Scientist: A lone tyrosine is the only aromatic residue at this site on our target, a pyrrolo-quinoline quinone repeat domain-containing protein. The target sequence is: MIGYTPETGATRRTALSTALEQAQGTVHEGIAHLMATGGTLTAVDLEAGEQLWSLETGLTRGSAPVSDGRHVYLTAPDGRLLAVDARSGRLAGHTPSRLGEAGTVAAALPAPVVADGRVYASAPDGTVFAVNGRDPGAW

The starting design, a 76-residue minibinder, is: SEKKLFFIFEIIFALAPGDPELEKAFEKYAKKFEEKPSYEVLAEIIKELIKNIPEDSSNFEFLEAILETVEKKASS

A model of the two together, with the target as the first chain:
């Protein structure tokens, strides 16, 4: 992959393009959240053209993120659903793990779905569960 | 400013992993972008990337949303 740096005028890989390599992303009202394969979740303001924050989640196979503007949600291979404050990058809460007989999954789970203030997530035990997106501290 | 253009360019570039045909297409437009950095050229790059990924790819919707933002900036 090739990035560009204005200081030299040359195309080359940058620290940003390396940190976001193979990321999955979502956009909500001009704010993008990108989840890199290595577990870094990054928020960028597309209008301002700047990074707002980054969070090391520790998840090497986290799902694609989804945002409702207040939180960014993603699932972990152990079936936890995580909520991160969309503006600050602080972890707002997570559910307990939900493991099936085989334990964690090898592939990333599907992104969660947000509907009517609820967040729906898949788990390695084969279930789909829902939580109140407004109060991740209570999960 | 030109820094904001290049910031968005780098995000888009980071999402175009590992496909030799896609990398060839991107390299052509990256050179055009280096010669004339603009939101118009950035939109062209995004459109070309979208043409080369399946509609059910996880990044298809993401690139379309970025394109909407970039096209607004190109027209203002």
């Amino acid at each position: 992959m090739i990035g560009y740096t204005p200081e030299t005028g040359a195309t080359r890989r940058t620290a940003l393009s390396t940190a976001l390599e193979q990321a999955q992303g979502t956009v909500h009202e001009g704010i993008a959240h990108l989840m890199a394969t290595g577990g870094t979740l990054t928020a960028v303001d597309l209008e301002a053209g700047e990074q707002l924050w980054s969070l090391e989640t520790g998840l090497t196979r986290g799902s694609a993120p989804v945002s409702d503007g207040r939180h960014v949600y993603l699932t972990a291979p152990d079936g936890r659903l995580l909520a991160v404050d969309a503006r600050s990058g602080r972890l707002a809460g997570h559910t307990p793990s939900r493991l099936g007989e085989a334990g964690t999954v090898a592939a990333a789970l599907p992104a969660p779905v947000v509907a009517d203030g609820r967040v729906y997530a898949s788990a390695p035990d084969g279930t789909v569960f829902a939580v109140n997106g407004r109060d991740p501290g209570a999960w | 400013s030109e820094k904001k253009l290049f910031f968005i360019f780098e995000i888009i570039f980071a999402l175009a992993p590992g496909d030799p045909e896609l990398e060839k297409a991107f390299e052509k437009y990256a050179k055009k972008f280096e010669e004339k950095p603009s939101y118009e050229v950035l939109a062209e790059i995004i459109k070309e990337l979208i043409k080369n990924i399946p509609e059910d790819s996880s990044n298809f919707e993401f690139l379309e949303a970025i394109l909407e933002t970039v096209e607004k900036k190109a027209s203002s």

How do they meet?

Colleague: The structures and binding effects here all come from computation, not measurement. Binder helix 1 runs along target loops and strands, with Phe9 joining helix 2's Glu34 against that tyrosine, Tyr4. From helix 4, Phe62 lies across the target's Gly25, Thr26, Val27, Ala32 and Leu34. Each mutant is compared with the reference, the best design so far.

Scientist: What does F62Q+A65V+K73N do to the binder?

Colleague: Predicted affinity falls steeply, and no reliable pose emerges. The changes remove Phe62's ring, enlarge Ala65 beside the target's Val27, and give up Lys73's salt bridge to target Glu47. Any of these could contribute.

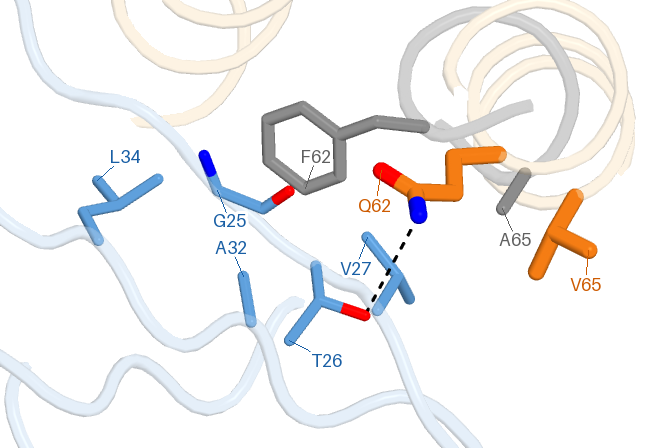
F62Q and A65V near target Gly25, Val27 and Leu34, with old side chains gray, new ones orange and target residues blue. Throughout, dashed lines are the polar contacts of just the one model drawn; some don't hold up in repeat predictions, and the text doesn't count them.

Scientist: And E10F, in helix 1?

Colleague: It is computed to be unfavorable. Glu10 hydrogen-bonds to the target's Thr14, which a phenyl ring cannot do. The ring settles against target Gly9, Arg12, Arg13 and Leu16, and the binder shifts. That packing apparently fails to replace the polar contact.

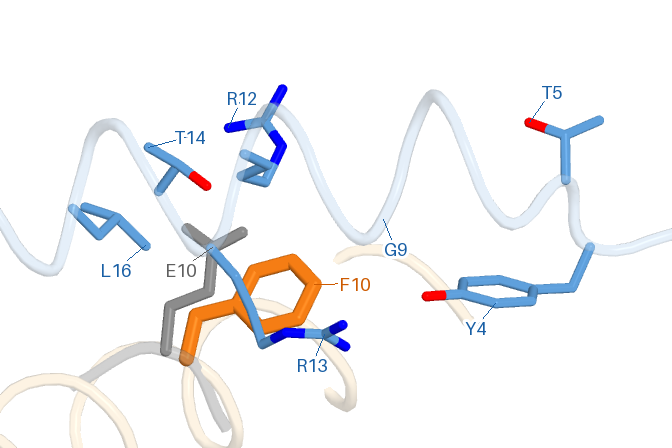
E10F with target Arg12, Arg13, Thr14 and Leu16.

Scientist: What about K4L+A65F?

Colleague: The pair is predicted to be deleterious. Lys4 rests on the target's Ala48 and Gly49, whereas leucine only grazes that turn. Phe65 meets target Val27 as alanine did. Binder Ile66 gains target Leu46, but Ile11 loses target Val44. Neither change can be blamed individually.

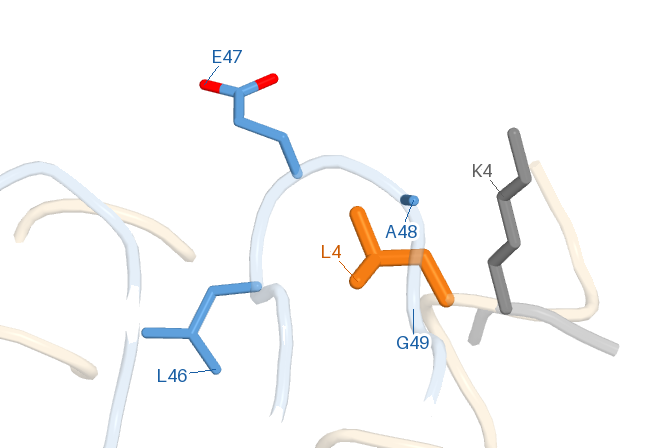
K4L beside target Leu46, Glu47, Ala48 and Gly49.

Scientist: F7Y adds just a hydroxyl. What happens?

Colleague: Predicted affinity falls. Tyrosine keeps Phe7's contacts with target Leu16, Val44, Gly49 and Glu50, and adds a hydrogen bond to the Gln51 backbone. The contacts don't explain the loss, though a partly buried hydroxyl may cost more to strip of water than its bond repays.

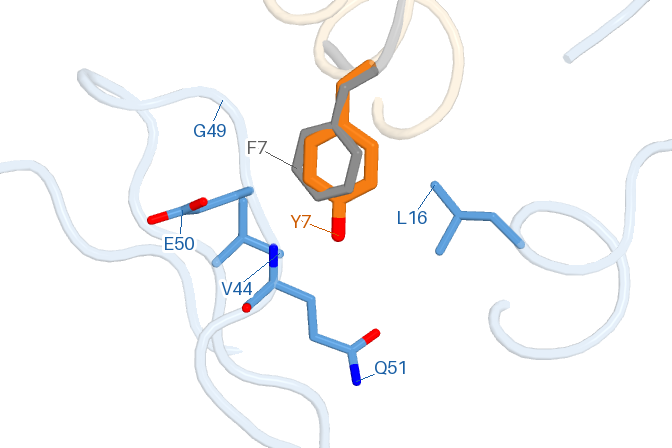
F7Y among target Leu16, Val44, Glu50 and Gln51.

Scientist: How does F6H+F9L fare?

Colleague: It is predicted to be neutral. His6 reaches the target's Pro6, where Phe6 had no steady partner, while Leu9 gives up Phe9's contact with target Tyr4. Either both effects are small or they cancel.

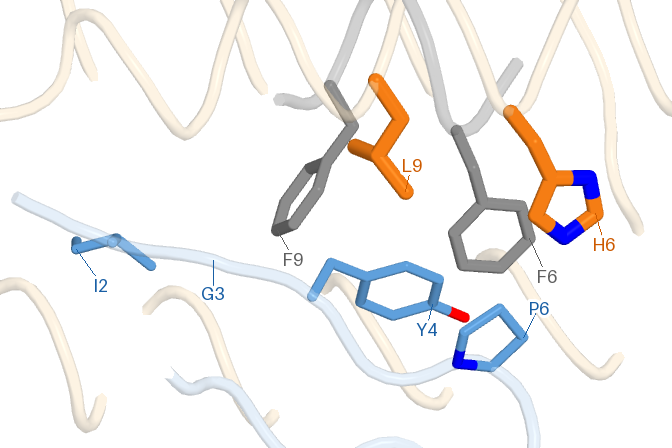
F6H and F9L near target Tyr4 and Pro6.

Scientist: And E34D, in helix 2?

Colleague: That change is predicted to be tolerated, without a gain. The shorter acid trades packing on the target's Tyr4 for a salt bridge with its Arg12. If exposed, such a bridge competes with water and may add little.

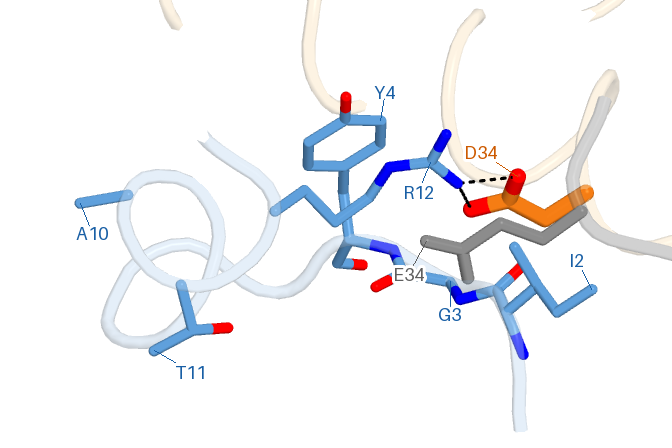
E34D with target Tyr4 and Arg12.

Scientist: What comes of F7I+F62Y+I66A?

Colleague: It is predicted to be severely damaging, with no trustworthy pose to inspect. Both Phe7 and Phe62 make broad contacts in the reference, and Ile66 brushes target Val27 and Leu46. Altering them together obscures the cause.

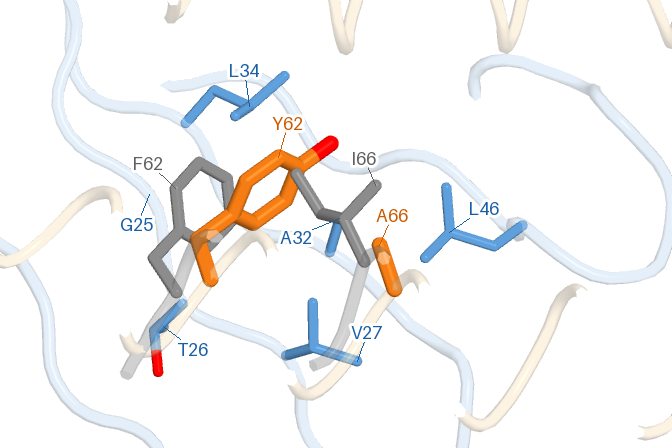
F62Y and I66A near target Gly25, Val27, Leu34 and Leu46.

Scientist: What does a hydroxyl do in F13Y?

Colleague: Predicted affinity stays about level. Phe13 lies on the target's Gly3, while tyrosine only skims its Ala10, and binder Glu10 picks up target Ile2. The Gly3 contact seems dispensable.

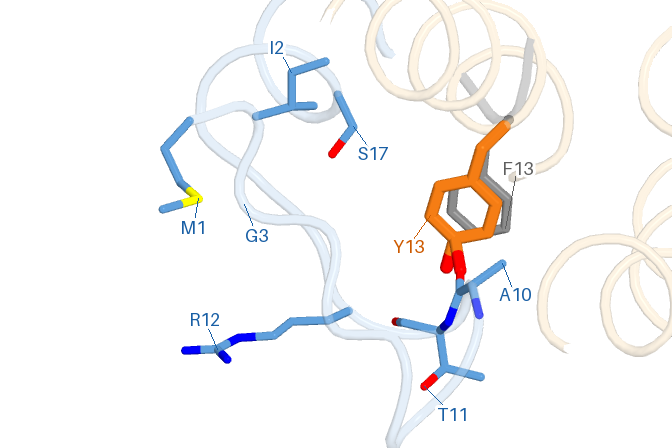
F13Y near target Ile2, Gly3 and Ala10.

Scientist: How about A14I?

Colleague: It is computed to be unfavorable. Ala14 sits against the target's Leu20 and forms a backbone hydrogen bond with Gln22. Isoleucine touches Leu20 and Leu16 but loses that bond. Binder Phe7 also loses Leu16, although Ile66 gains target Leu46. A small side chain probably lets the backbones approach.

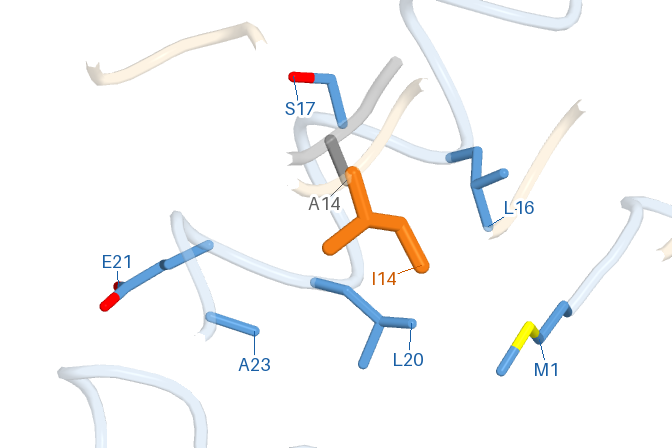
A14I beside target Leu16, Leu20 and Ala23.

Scientist: And removing two side chains with F13G+E34G?

Colleague: The mutant is predicted to be neutral. Their contacts with target Gly3 and Tyr4 disappear, while binder Lys4 gains target Glu47. This suggests neither side chain contributes much in this reference.

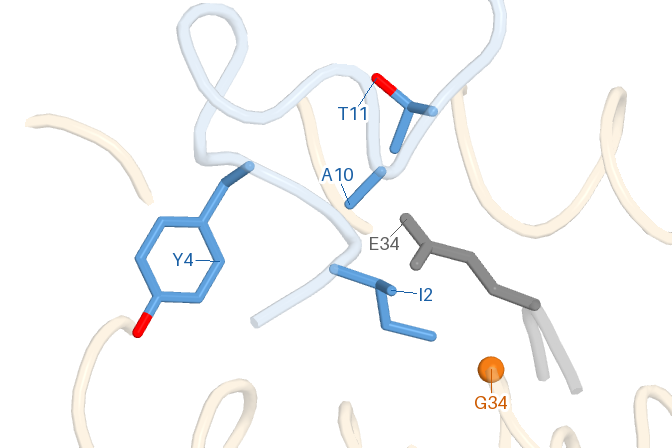
E34G near target Ile2 and Tyr4.

Scientist: What about E34K+I66L?

Colleague: Predicted affinity hardly moves. Lys34 leaves the target's Tyr4 and just brushes its Pro6. Leu66 sits more firmly on target Leu46 than isoleucine did, and binder Leu15 gains target Leu34. Position 34 appears to accept either charge.

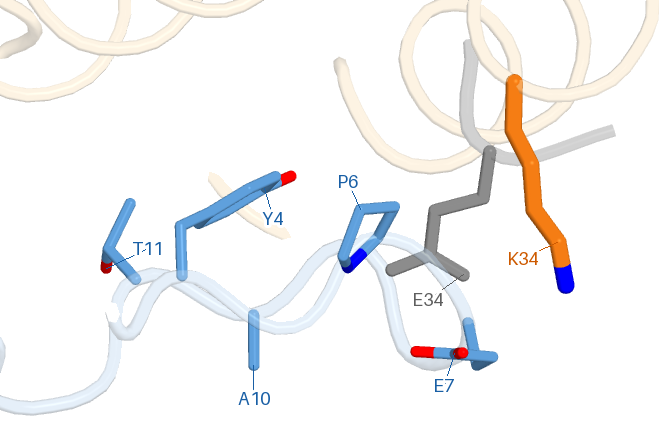
E34K near target Tyr4 and Pro6.

Scientist: How does L15I+E23M compare?

Colleague: It is predicted to be beneficial and becomes the reference. Ile15 touches the target's Ala23 as leucine did, and binder position 23 has no steady target contact before or after. The differences lie elsewhere: binder Ile11 gains target Leu34, Phe13 gains target Tyr4, and Ala14 adds a backbone hydrogen bond to target Ala23, while Ser58 loses its bond to target Gln24. Helix 1 may seat better, but neither change can take sole credit.

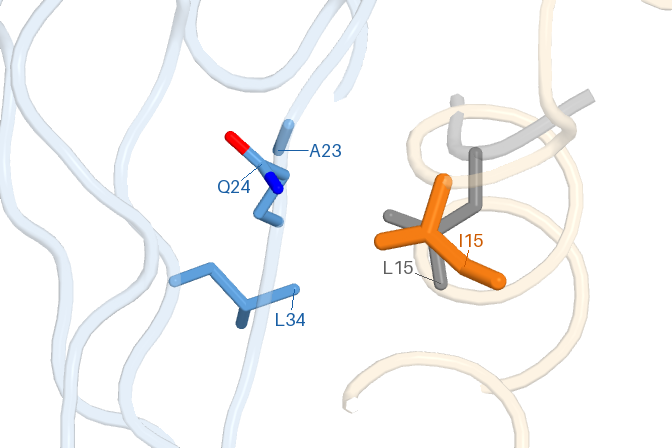
L15I with target Ala23, Gln24 and Leu34.

Scientist: On that background, what does F7L+P17A+E27N do?

Colleague: Predicted affinity rises sharply, so all three are carried into a new reference. Leu7 keeps target Leu16, Val44 and Glu50 but leaves Gly49. Ala17, in the loop after helix 1, meets target Gln22, where proline had no steady contact. Asn27 only grazes target Tyr4 and Pro6, whereas glutamate rested on Pro6. Binder Glu10 gains packing on target Leu16 and a hydrogen bond to the Leu20 backbone, and Ile15 reaches target Gln24. A smaller residue at 7 and a freer loop may allow a closer fit, though their effects aren't separated.

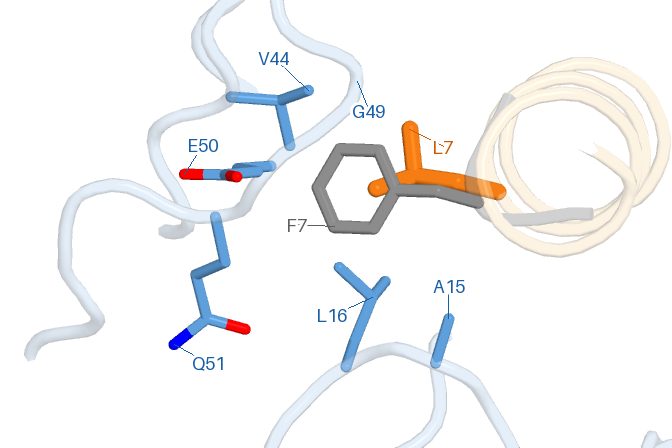
F7L among target Leu16, Val44, Gly49 and Glu50.

Scientist: What happens with E10M?

Colleague: The change is predicted to be deleterious. Glu10 lies against target Thr14, Leu16 and Leu20 and hydrogen-bonds to the Leu20 backbone. Methionine holds no steady contact, and binder Phe26 loses target Tyr4. Together with the phenylalanine result, this suggests the loop prefers a polar partner.

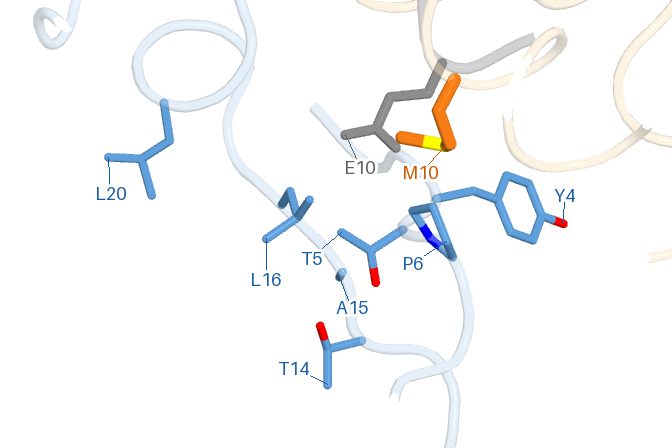
E10M near target Thr14, Leu16 and Leu20.

Scientist: K4R keeps the charge. Does it matter?

Colleague: Yes, it is predicted to be advantageous, and the reference now includes it. Lysine rested on the target's Ala48 and Gly49. Arginine forms a salt bridge with Glu47 and hydrogen-bonds to the Leu46 and Glu47 backbone, probably because its guanidinium offers several donors at once. Binder Lys3 gains a salt bridge with target Glu50, and Glu10 moves its backbone bond from target Leu20 to Leu16. Lost contacts, binder Leu7 with Glu50 and Ile11 with Val44, appear to be outweighed.

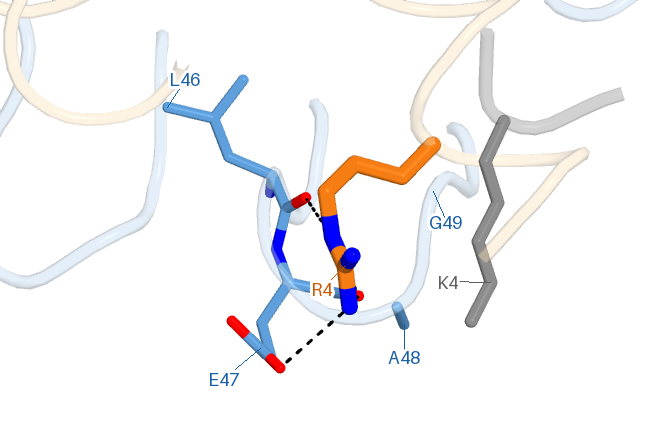
K4R beside target Leu46, Glu47, Ala48 and Gly49.

Scientist: And E34D in this reference?

Colleague: It is again predicted to be neutral. Aspartate leaves the target's Tyr4 and this time finds no steady partner, further suggesting that position 34 is peripheral.

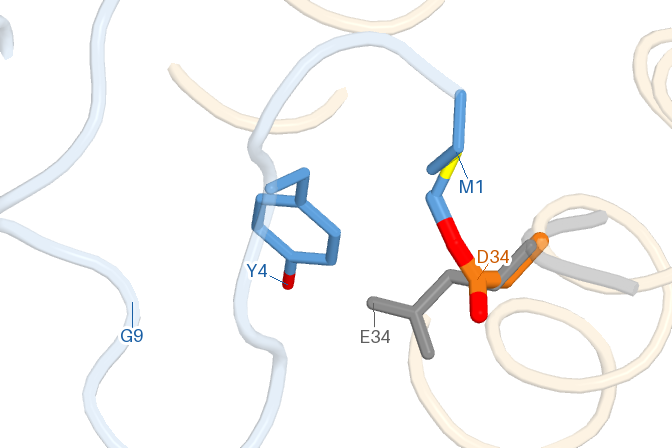
E34D near target Met1, Tyr4 and Gly9.

Scientist: What about L7F+F9H+F62Y?

Colleague: The combination is computed to be strongly unfavorable. Tyr62 hydrogen-bonds to the target's Ala23 backbone but loses Val27 and Ala32. Phe7 trades target Ala15 for Glu50 and Gln51, and His9 loses target Tyr4. The binder shifts, breaking Lys3's salt bridge and Arg4's bond to target Leu46. The hydroxyl may draw ring 62 off its seat, but the other changes could contribute.

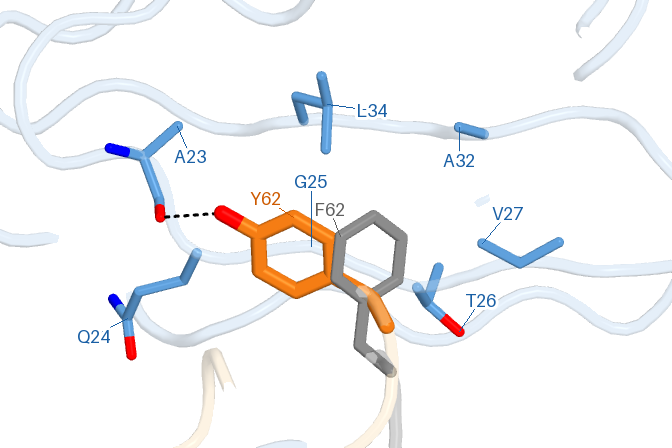
F62Y with target Ala23, Gly25, Val27, Ala32 and Leu34.

Scientist: How does K3A+I15H+F62L come out?

Colleague: Predicted affinity falls a long way. Ala3 cannot keep the salt bridge to target Glu50, and His15, like isoleucine, only skims target Ala23. Leu62 retains target Gly25, Thr26 and Leu34 but misses Val27 and Ala32. The binder moves, and Arg4 loses its backbone bonds to target Leu46 and Glu47. New packing by Leu7, Ile11 and Phe13 apparently cannot compensate.

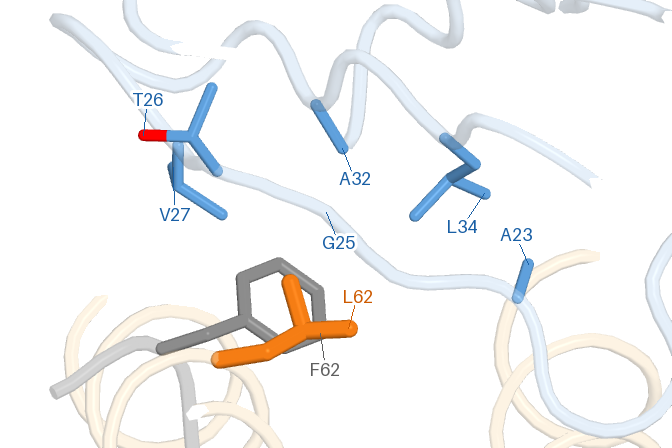
F62L over target Gly25, Thr26, Val27, Ala32 and Leu34.

Scientist: And F62V by itself?

Colleague: It is predicted to be highly damaging. Valine reaches the target's Gly25 and Thr26 but not Val27, Ala32 or Leu34. Despite some new packing elsewhere, binder Lys3 loses its salt bridge and Ala14 its backbone bond to target Gln22. This lone change shows that position 62 matters in the predictions. Glycine and alanine probably leave a shallow, nonpolar floor that a flat phenyl ring covers well.

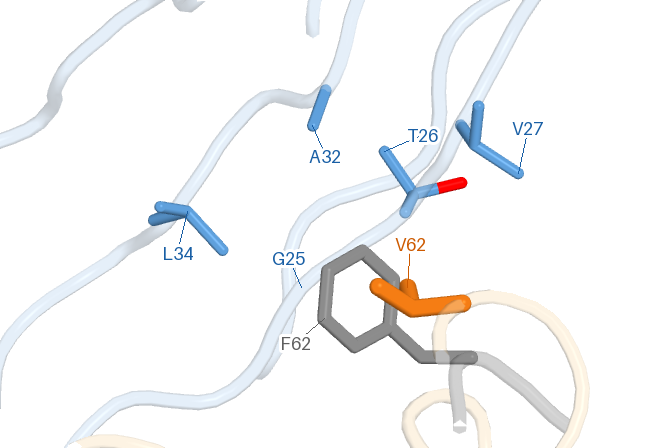
F62V over target Gly25, Thr26, Val27, Ala32 and Leu34.

Scientist: Which design is best overall?

Colleague: The one carrying K4R+F7L+L15I+P17A+E23M+E27N, with a confidently modelled interface and predicted affinity far above the start. Its sequence is: SEKRLFLIFEIIFAIAAGDPELMKAFNKYAKKFEEKPSYEVLAEIIKELIKNIPEDSSNFEFLEAILETVEKKASS

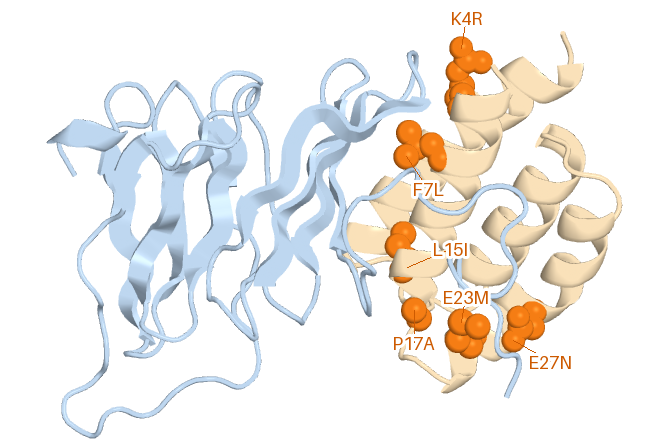
The final complex, with the target pale blue, the binder pale orange and side chains that differ from the start as orange spheres.

Scientist: So what does this target want from a binder?

Colleague: The predictions favor phenylalanine at binder position 62, spanning the target strands from Gly25 to Leu34. Every mutant replacing it fares far worse, though only valine is examined alone. They favor arginine at 4, engaging target Glu47 and the nearby backbone, with Lys3 pairing with target Glu50. Along helix 1, they favor glutamate at 10 to hydrogen-bond with the target loop, and small alanine at 14, close to the backbone of target Gln22 and Ala23.

Leu7, Ile15 and Ala17 belong to the favored design, but their benefits are predicted only in combinations. Positions 13 and 34 look permissive, despite touching target Tyr4 in the final model. The predictions argue against shrinking position 62, making 10 hydrophobic, enlarging 14 or placing tyrosine at 7.